Interviewer: The target is a DNA alkylation repair enzyme from Bacteroidales: MDTFNDMQLVKRRLFAMRNGIIADVLRRGGSPFRIIFGVNLPQLAEIADGFGYNADLAERLWQNCTTRESMLIAPMLYPRDEFTVELARRWVSEVPSAEVADVLCHRLLRHRPFAWELASELLGEESDMARYTGLRLMFNMLYQRPAETLEKAEKELARDCSLTSPVAAIMVAECRELL

The starting minibinder is: GIRETLLKLFKAYKPEEKERLGKEAEEILRKRGDKKSKKIIKSLRTALKTNDPFQVENLIGYLDM

In silico complex, binder last:
């Protein structure tokens, strides 16, 4: 009941903040979403701060997978201590874009004690997006684990995967500078 | 100081604001001159070229180490 009303309030805030020029740039750049409002990450974080942590709202926003901004806000609202590894595996399997993976990793996954083990698991997956998500998660931990991150990033870079290679190359260079 | 400048840069989305804050951050780091600051300057330049705000926030974490 309250979650349904909050969903409508989120949508109203997104509509009010929409930017058609940015939405068009995102669409032309390959964003897969049917609905793109063009709201930037700082604005989405302000919206999330206004609603506060709410697992039910976060899950409903995540399930609204036709809307870019809905999926970007969801990781900002899920209470970190309640986000289990089982739920993390499901959400990662549903990630539709590198941008969603980036926000999921940065706002939620990196704060979890299972983050490194999950990232390692993801880098073994056949899915390009799963491996990208694992790489991004390790990138968030790069300064804490530069040698282990280097090993994983070098292996992924050797795949020559178009989705993962740009980030993997940066990570290799960053880690070598630290070691 | 440098932490506040990097936090503002992480939140910035306008190109001119990013450029201004990036130059400010580099100047502060250059004046410090230590090995860590030199490394951060290189990483910051990469993050700005790739327009990767998450790399900027990683650098804030590195400063706190």
């Amino acid at each position: 009941m309250d979650t349904f009303n909050d969903m409508q309030l989120v949508k109203r805030r997104l509509f009010a903040m929409r930017n058609g020029i940015i939405a068009d740039v995102l669409r032309r750049g390959g964003s897969p979403f049917r609905i793109i409002f063009g709201v930037n990450l700082p604005q989405l974080a302000e919206i999330a701060d206004g609603f506060g942590y709410n697992a039910d709202l976060a899950e409903r926003l995540w399930q609204n997978c036709t809307t870019r901004e809905s999926m970007l806000i969801a990781p900002m609202l899920y209470p970190r201590d309640e986000f289990t590894v089982e739920l993390a595996r499901r959400w990662v399997s549903e990630v539709p874009s590198a941008e969603v993976a980036d926000v999921l990793c940065h706002r939620l996954l990196r704060h979890r004690p299972f983050a490194w083990e999950l990232a390692s698991e993801l880098l073994g997956e056949e899915s390009d997006m799963a491996r990208y998500t694992g790489l991004r998660l390790m990138f968030n931990m790069l300064y804490q684990r530069p040698a282990e991150t280097l090993e994983k990033a070098e292996k992924e870079l050797a795949r020559d995967c178009s989705l993962t290679s740009p980030v993997a190359a940066i990570m290799v260079a960053e880690c070598r500078e630290l070691l | 100081g440098i932490r506040e400048t990097l936090l503002k840069l992480f939140k910035a989305y306008k190109p001119e604001e990013k450029e201004r804050l990036g130059k400010e951050a580099e100047e502060i780091l250059r004046k410090r001159g230590d090995k860590k600051s030199k490394k951060i300057i290189k990483s910051l330049r990469t993050a700005l070229k790739t327009n990767d705000p998450f790399q900027v926030e990683n650098l804030i974490g590195y400063l706190d180490m």

Designer: All structures and outcomes here are computed predictions, unverified by measurement.

Interviewer: The binder's T46, in helix 3, rests against the target's I170. Is T46H predicted to be deleterious to binding?

Designer: Yes, severely, and no reliable bound arrangement emerges. Histidine may be too bulky for the space threonine fills.

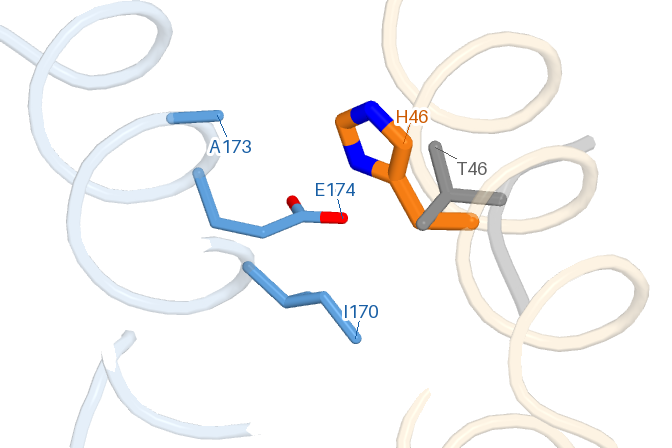
T46H, with the old side chain gray, the new one orange, and target residues I170, A173 and E174 blue. In every panel, a dashed line is a polar contact in that particular model; the text follows the consensus of the predictions, so the two can differ.

Interviewer: M65, at the binder's tail, touches the target's Y143. Up, down or flat: where does M65R send predicted binding?

Designer: Far down, with no dependable placement on the target. A charged side chain probably suits that aromatic ring less than greasy methionine does.

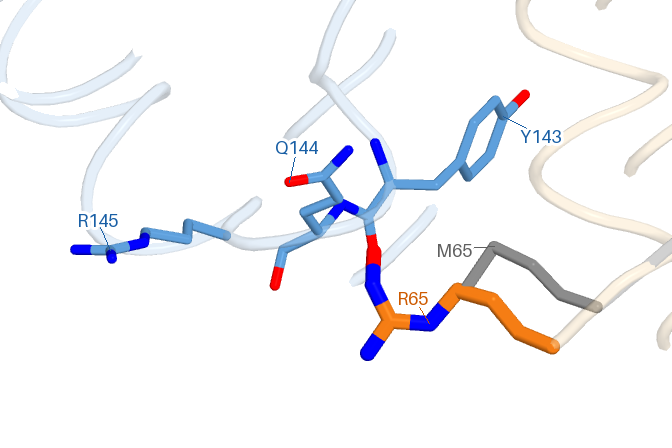
M65R beside target residues Y143, Q144 and R145.

Interviewer: F54, in the binder's helix 4, nestles among target residues L41, D102, V103 and H106. Tell me if F54Y compromises binding.

Designer: It is predicted to, badly, and the complex becomes uncertain. Tyrosine adds only a hydroxyl, so the pocket may be too snug for it or a poor place to bury it.

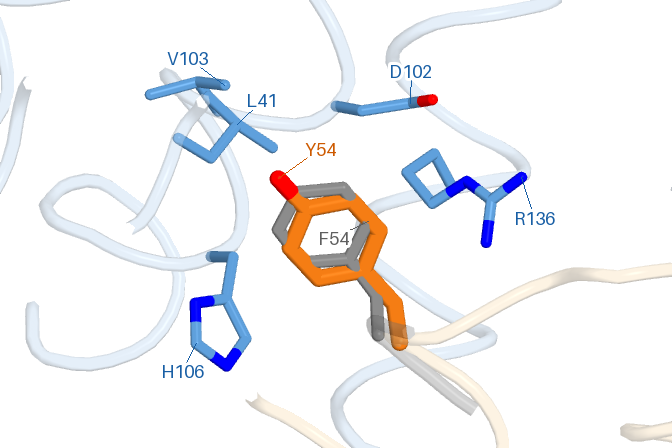
F54Y among target residues L41, D102, V103 and H106.

Interviewer: The binder's K39, in helix 3, forms a salt bridge with the target's E174 and touches its E177 and L178. What is the expected effect of K39R?

Designer: Essentially none. Arginine still touches E177 and L178, and trades the salt bridge for a hydrogen bond to E177's backbone, perhaps an even exchange. The starting sequence remains the working design.

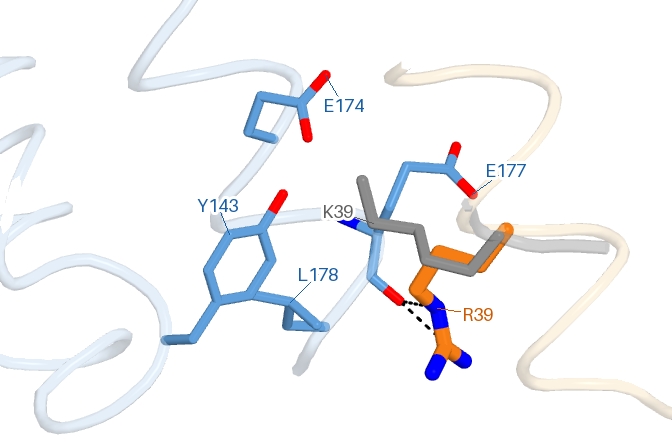
K39R near target residues E174, E177 and L178.

Interviewer: The binder's loop residue Y13 touches the target's N40, while E57 in helix 4 lies against target H106, hydrogen-bonds to it and pairs with target R110. Is Y13I with E57Q deleterious?

Designer: Yes, predicted binding falls sharply, leaving no trustworthy contacts to read. Neutral glutamine cannot keep the salt bridge, but either mutation could be responsible.

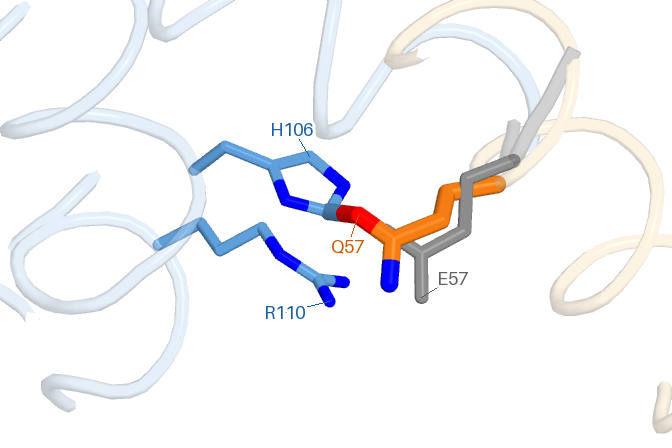
E57Q beside target residues H106 and R110.

Interviewer: Next, F54Y in that same pocket comes with Q55M, where the binder's helix 4 glutamine touches the target's F139. Up, down or flat?

Designer: Down, in the prediction. Y54 keeps target D102 and H106 but loses L41 and V103, and the binder's K39 loses its contacts. M55 reaches target I170 and E174 as well as F139, which may explain why the drop is milder than with F54Y alone.

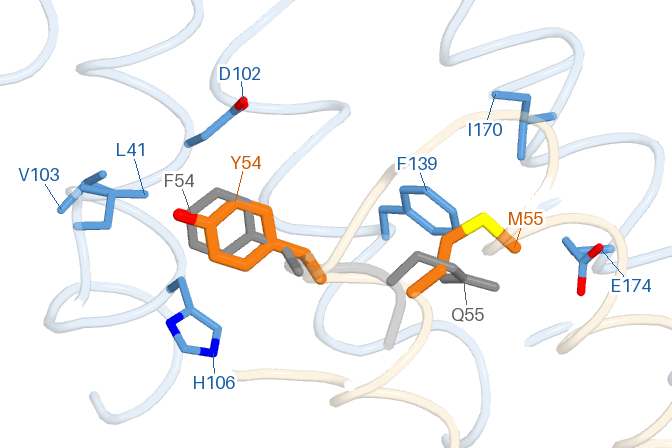
F54Y and Q55M with target residues D102, H106, F139, I170 and E174.

Interviewer: The binder's K49, in helix 3, has no lasting target contact, and Q55 touches target F139. Tell me if K49E with Q55F compromises binding.

Designer: It doesn't; predicted binding is much stronger, and both mutations enter the working design. F55 spans target F139, I170 and E174, while E49 makes no lasting contact either. A broad ring covering that largely nonpolar patch is the likelier cause, though this design doesn't separate the two.

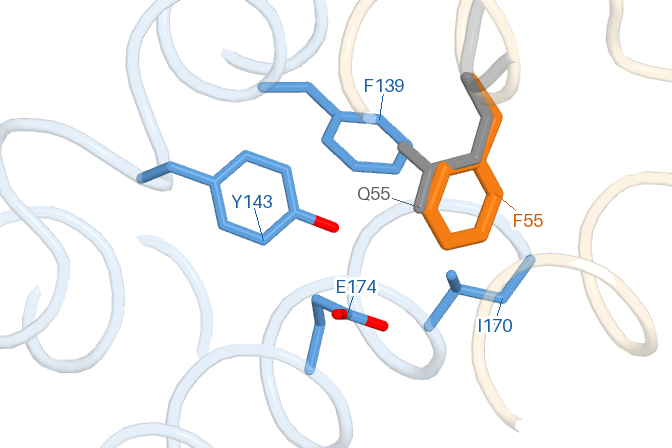
Q55F among target residues F139, Y143, I170 and E174.

Interviewer: In the binder's helix 4, F54 fills the pocket by target V103, and L59 leans on target Y143. What is expected from F54A with L59A?

Designer: Much weaker predicted binding, with no settled position for the binder. Alanines probably leave gaps at both sites, though each one's share is unknown.

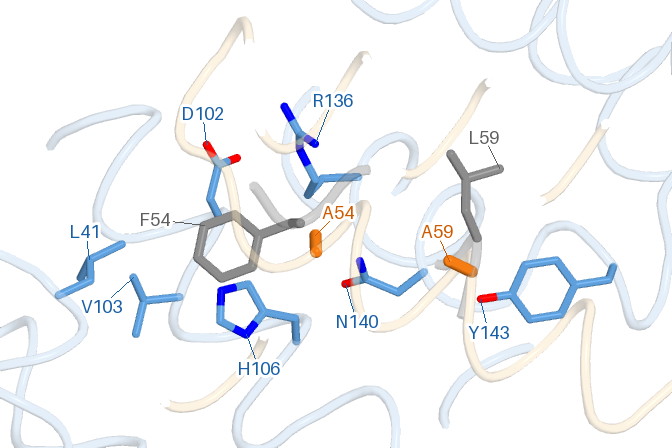
F54A and L59A with target residues L41, V103, H106 and Y143.

Interviewer: The binder's F55 now covers target F139, I170 and E174. Is F55L deleterious?

Designer: Yes, strongly so in the prediction, and no convincing complex forms. Leucine is also hydrophobic, which suggests that the ring's reach and shape matter.

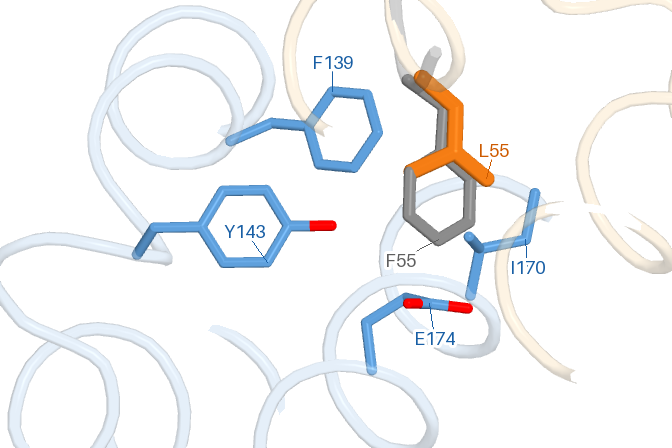
F55L among target residues F139, Y143, I170 and E174.

Interviewer: Back to the binder's Y13, against target N40. Up, down or flat for Y13Q?

Designer: Predicted binding is flat. Glutamine still touches N40, so this contact seems not to need a ring. The working design keeps tyrosine.

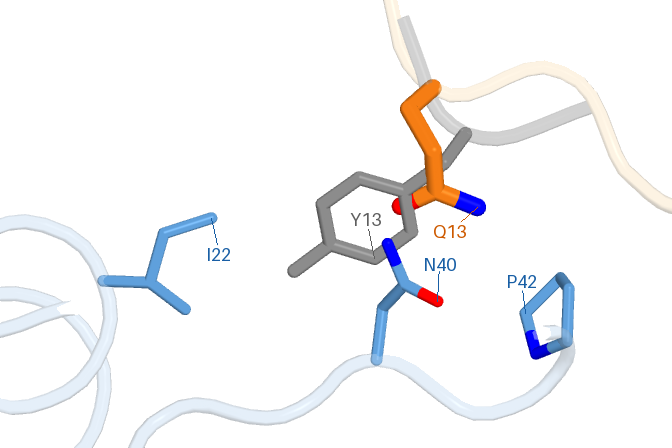
Y13Q near target residues I22, N40 and P42.

Interviewer: In the working design, E57 touches target H106 and forms a salt bridge with target R110. Tell me if E57D compromises binding.

Designer: No, it is predicted to strengthen it, and D57 is carried forward. Aspartate keeps both contacts and restores the hydrogen bond to H106 seen in the starting design. The shorter side chain may position the same charge better, with less flexibility to lose.

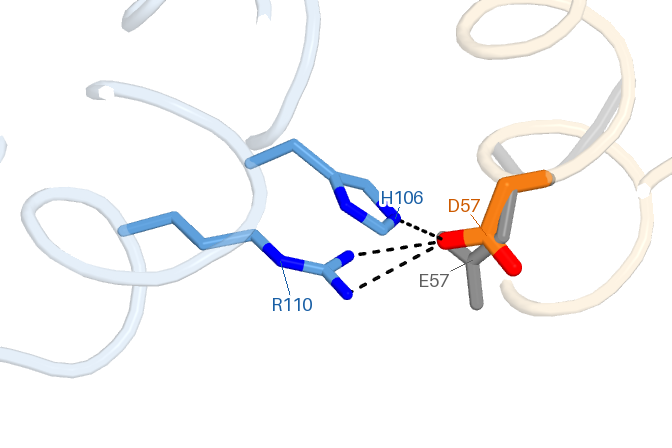
E57D beside target residues H106 and R110.

Interviewer: The binder's Y62, in helix 4, lies against target Y143 and L178, while its E49 has no regular target partner. What is the expected effect of E49A with Y62R?

Designer: Binding is expected to diminish greatly. R62 keeps Y143 and pairs with target E174, but leaves L178. The binder's K39 loses E174 and L178, and its L59 loses Y143, although its N58 and M65 gain some packing. Arginine may simply displace K39 from a salt bridge while sacrificing the ring, but I can't exclude a role for E49A.

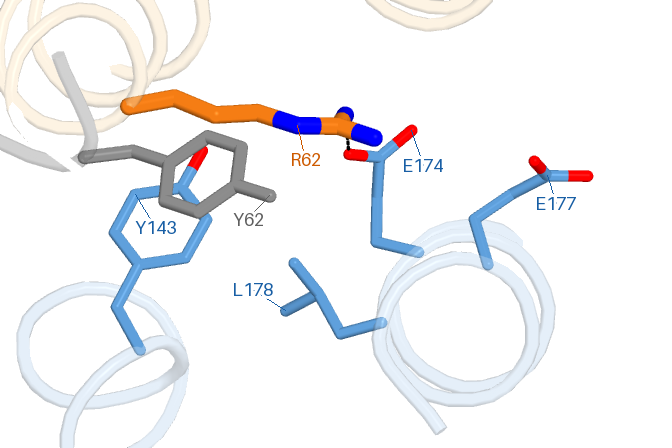
Y62R among target residues Y143, E174, E177 and L178.

Interviewer: Is Y62I, at that same contact with target Y143 and L178, deleterious?

Designer: Yes, modelled binding is far weaker and the binder's placement is uncertain. Isoleucine probably cannot span those residues as tyrosine does.

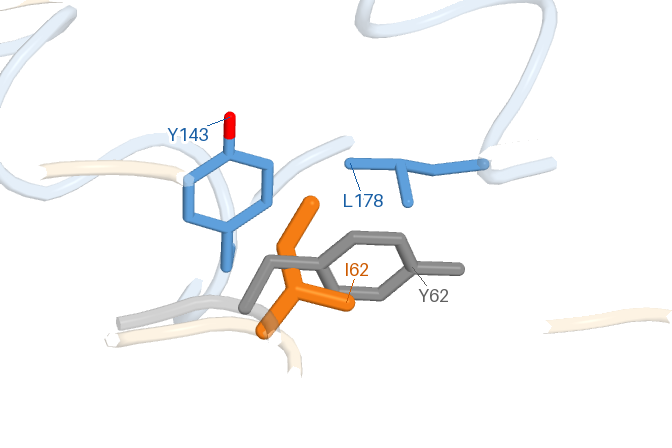
Y62I beside target residues Y143 and L178.

Interviewer: F55I replaces the binder's ring over target F139, I170 and E174. Up, down or flat?

Designer: Far down, as modelled. I55 retains only F139. The binder's L59 loses target Y143 and its K39 loses a salt bridge to target E177, though its N58 gains packing against F139. Like leucine, isoleucine seems too short for this patch.

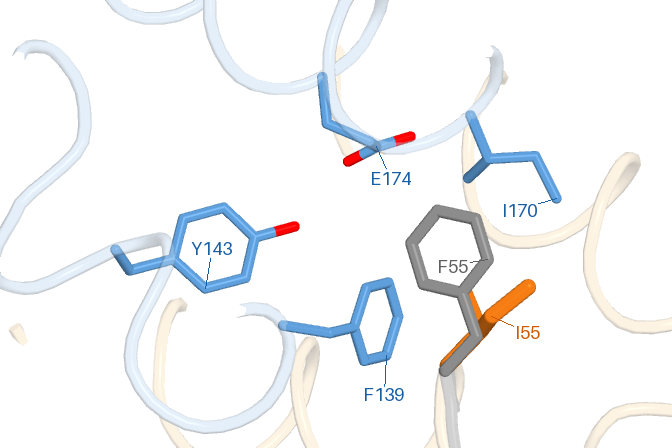
F55I among target residues F139, Y143, I170 and E174.

Interviewer: The binder's N58, a helical turn from F55 and its patch, hydrogen-bonds to the backbone of target F139. Tell me if F55R with N58F compromises binding.

Designer: Yes, heavily in the prediction, with no reliable complex. Arginine brings charge to a mostly greasy site, and phenylalanine's side chain cannot make that hydrogen bond. Either could account for it.

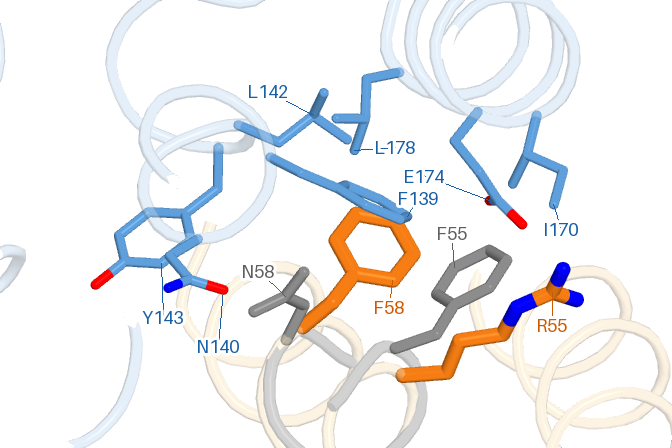
F55R and N58F with target residues F139, Y143, I170 and E174.

Interviewer: With the binder's N58 bonded to target F139 and its L59 against target Y143, what is expected from N58K with L59I?

Designer: A large loss of predicted binding, without a clear bound arrangement. Lysine may overshoot the backbone, or isoleucine's branching may fit poorly; the two effects can't be separated.

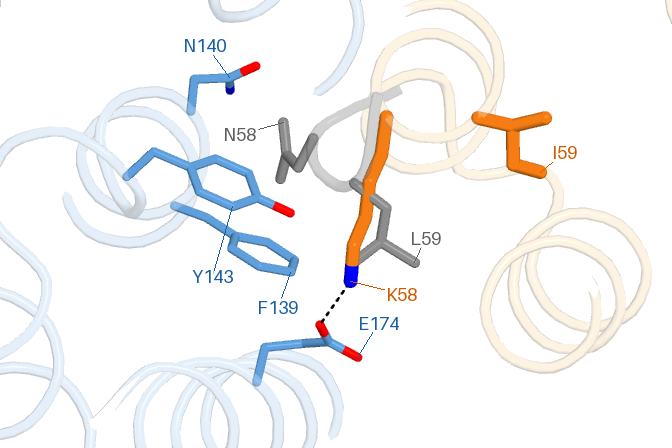
N58K and L59I with target residues F139, N140, Y143 and E174.

Interviewer: Which design comes out best overall?

Designer: The one carrying K49E, Q55F and E57D, with a confidently modelled interface and far better predicted binding than the start: GIRETLLKLFKAYKPEEKERLGKEAEEILRKRGDKKSKKIIKSLRTALETNDPFFVDNLIGYLDM

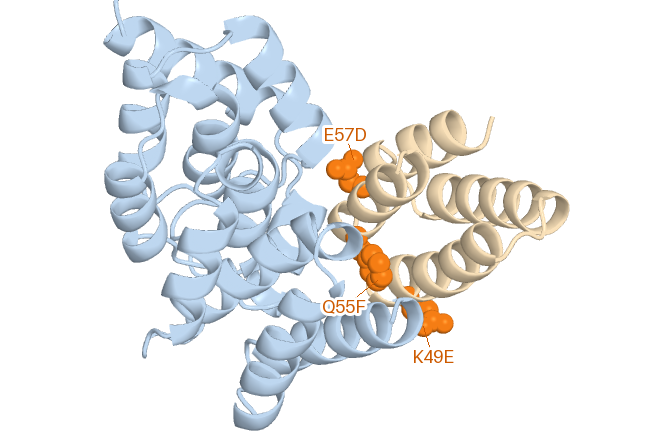
The final complex, with the target pale blue, the binder pale orange, and the side chains from K49E, Q55F and E57D as orange spheres.

Interviewer: What does this target want from a binder?

Designer: The predictions favor aromatic side chains along binder helix 4: F54 in the target's L41, D102, V103 and H106 pocket, F55 across its F139, I170 and E174, and Y62 against its Y143 and L178. They also favor a short acid, D57, facing target H106 and R110, a compact T46 by target I170, and methionine over arginine at 65. The binder's N58 and L59 look worth keeping, though neither is changed alone. Positions 13 and 39 tolerate glutamine and arginine respectively.

The predictions argue against a hydroxyl on the ring at 54, branched aliphatic replacements at 55 or 62, and histidine at 46. A new salt bridge also looks like a poor bargain if it costs existing packing and another residue's partner.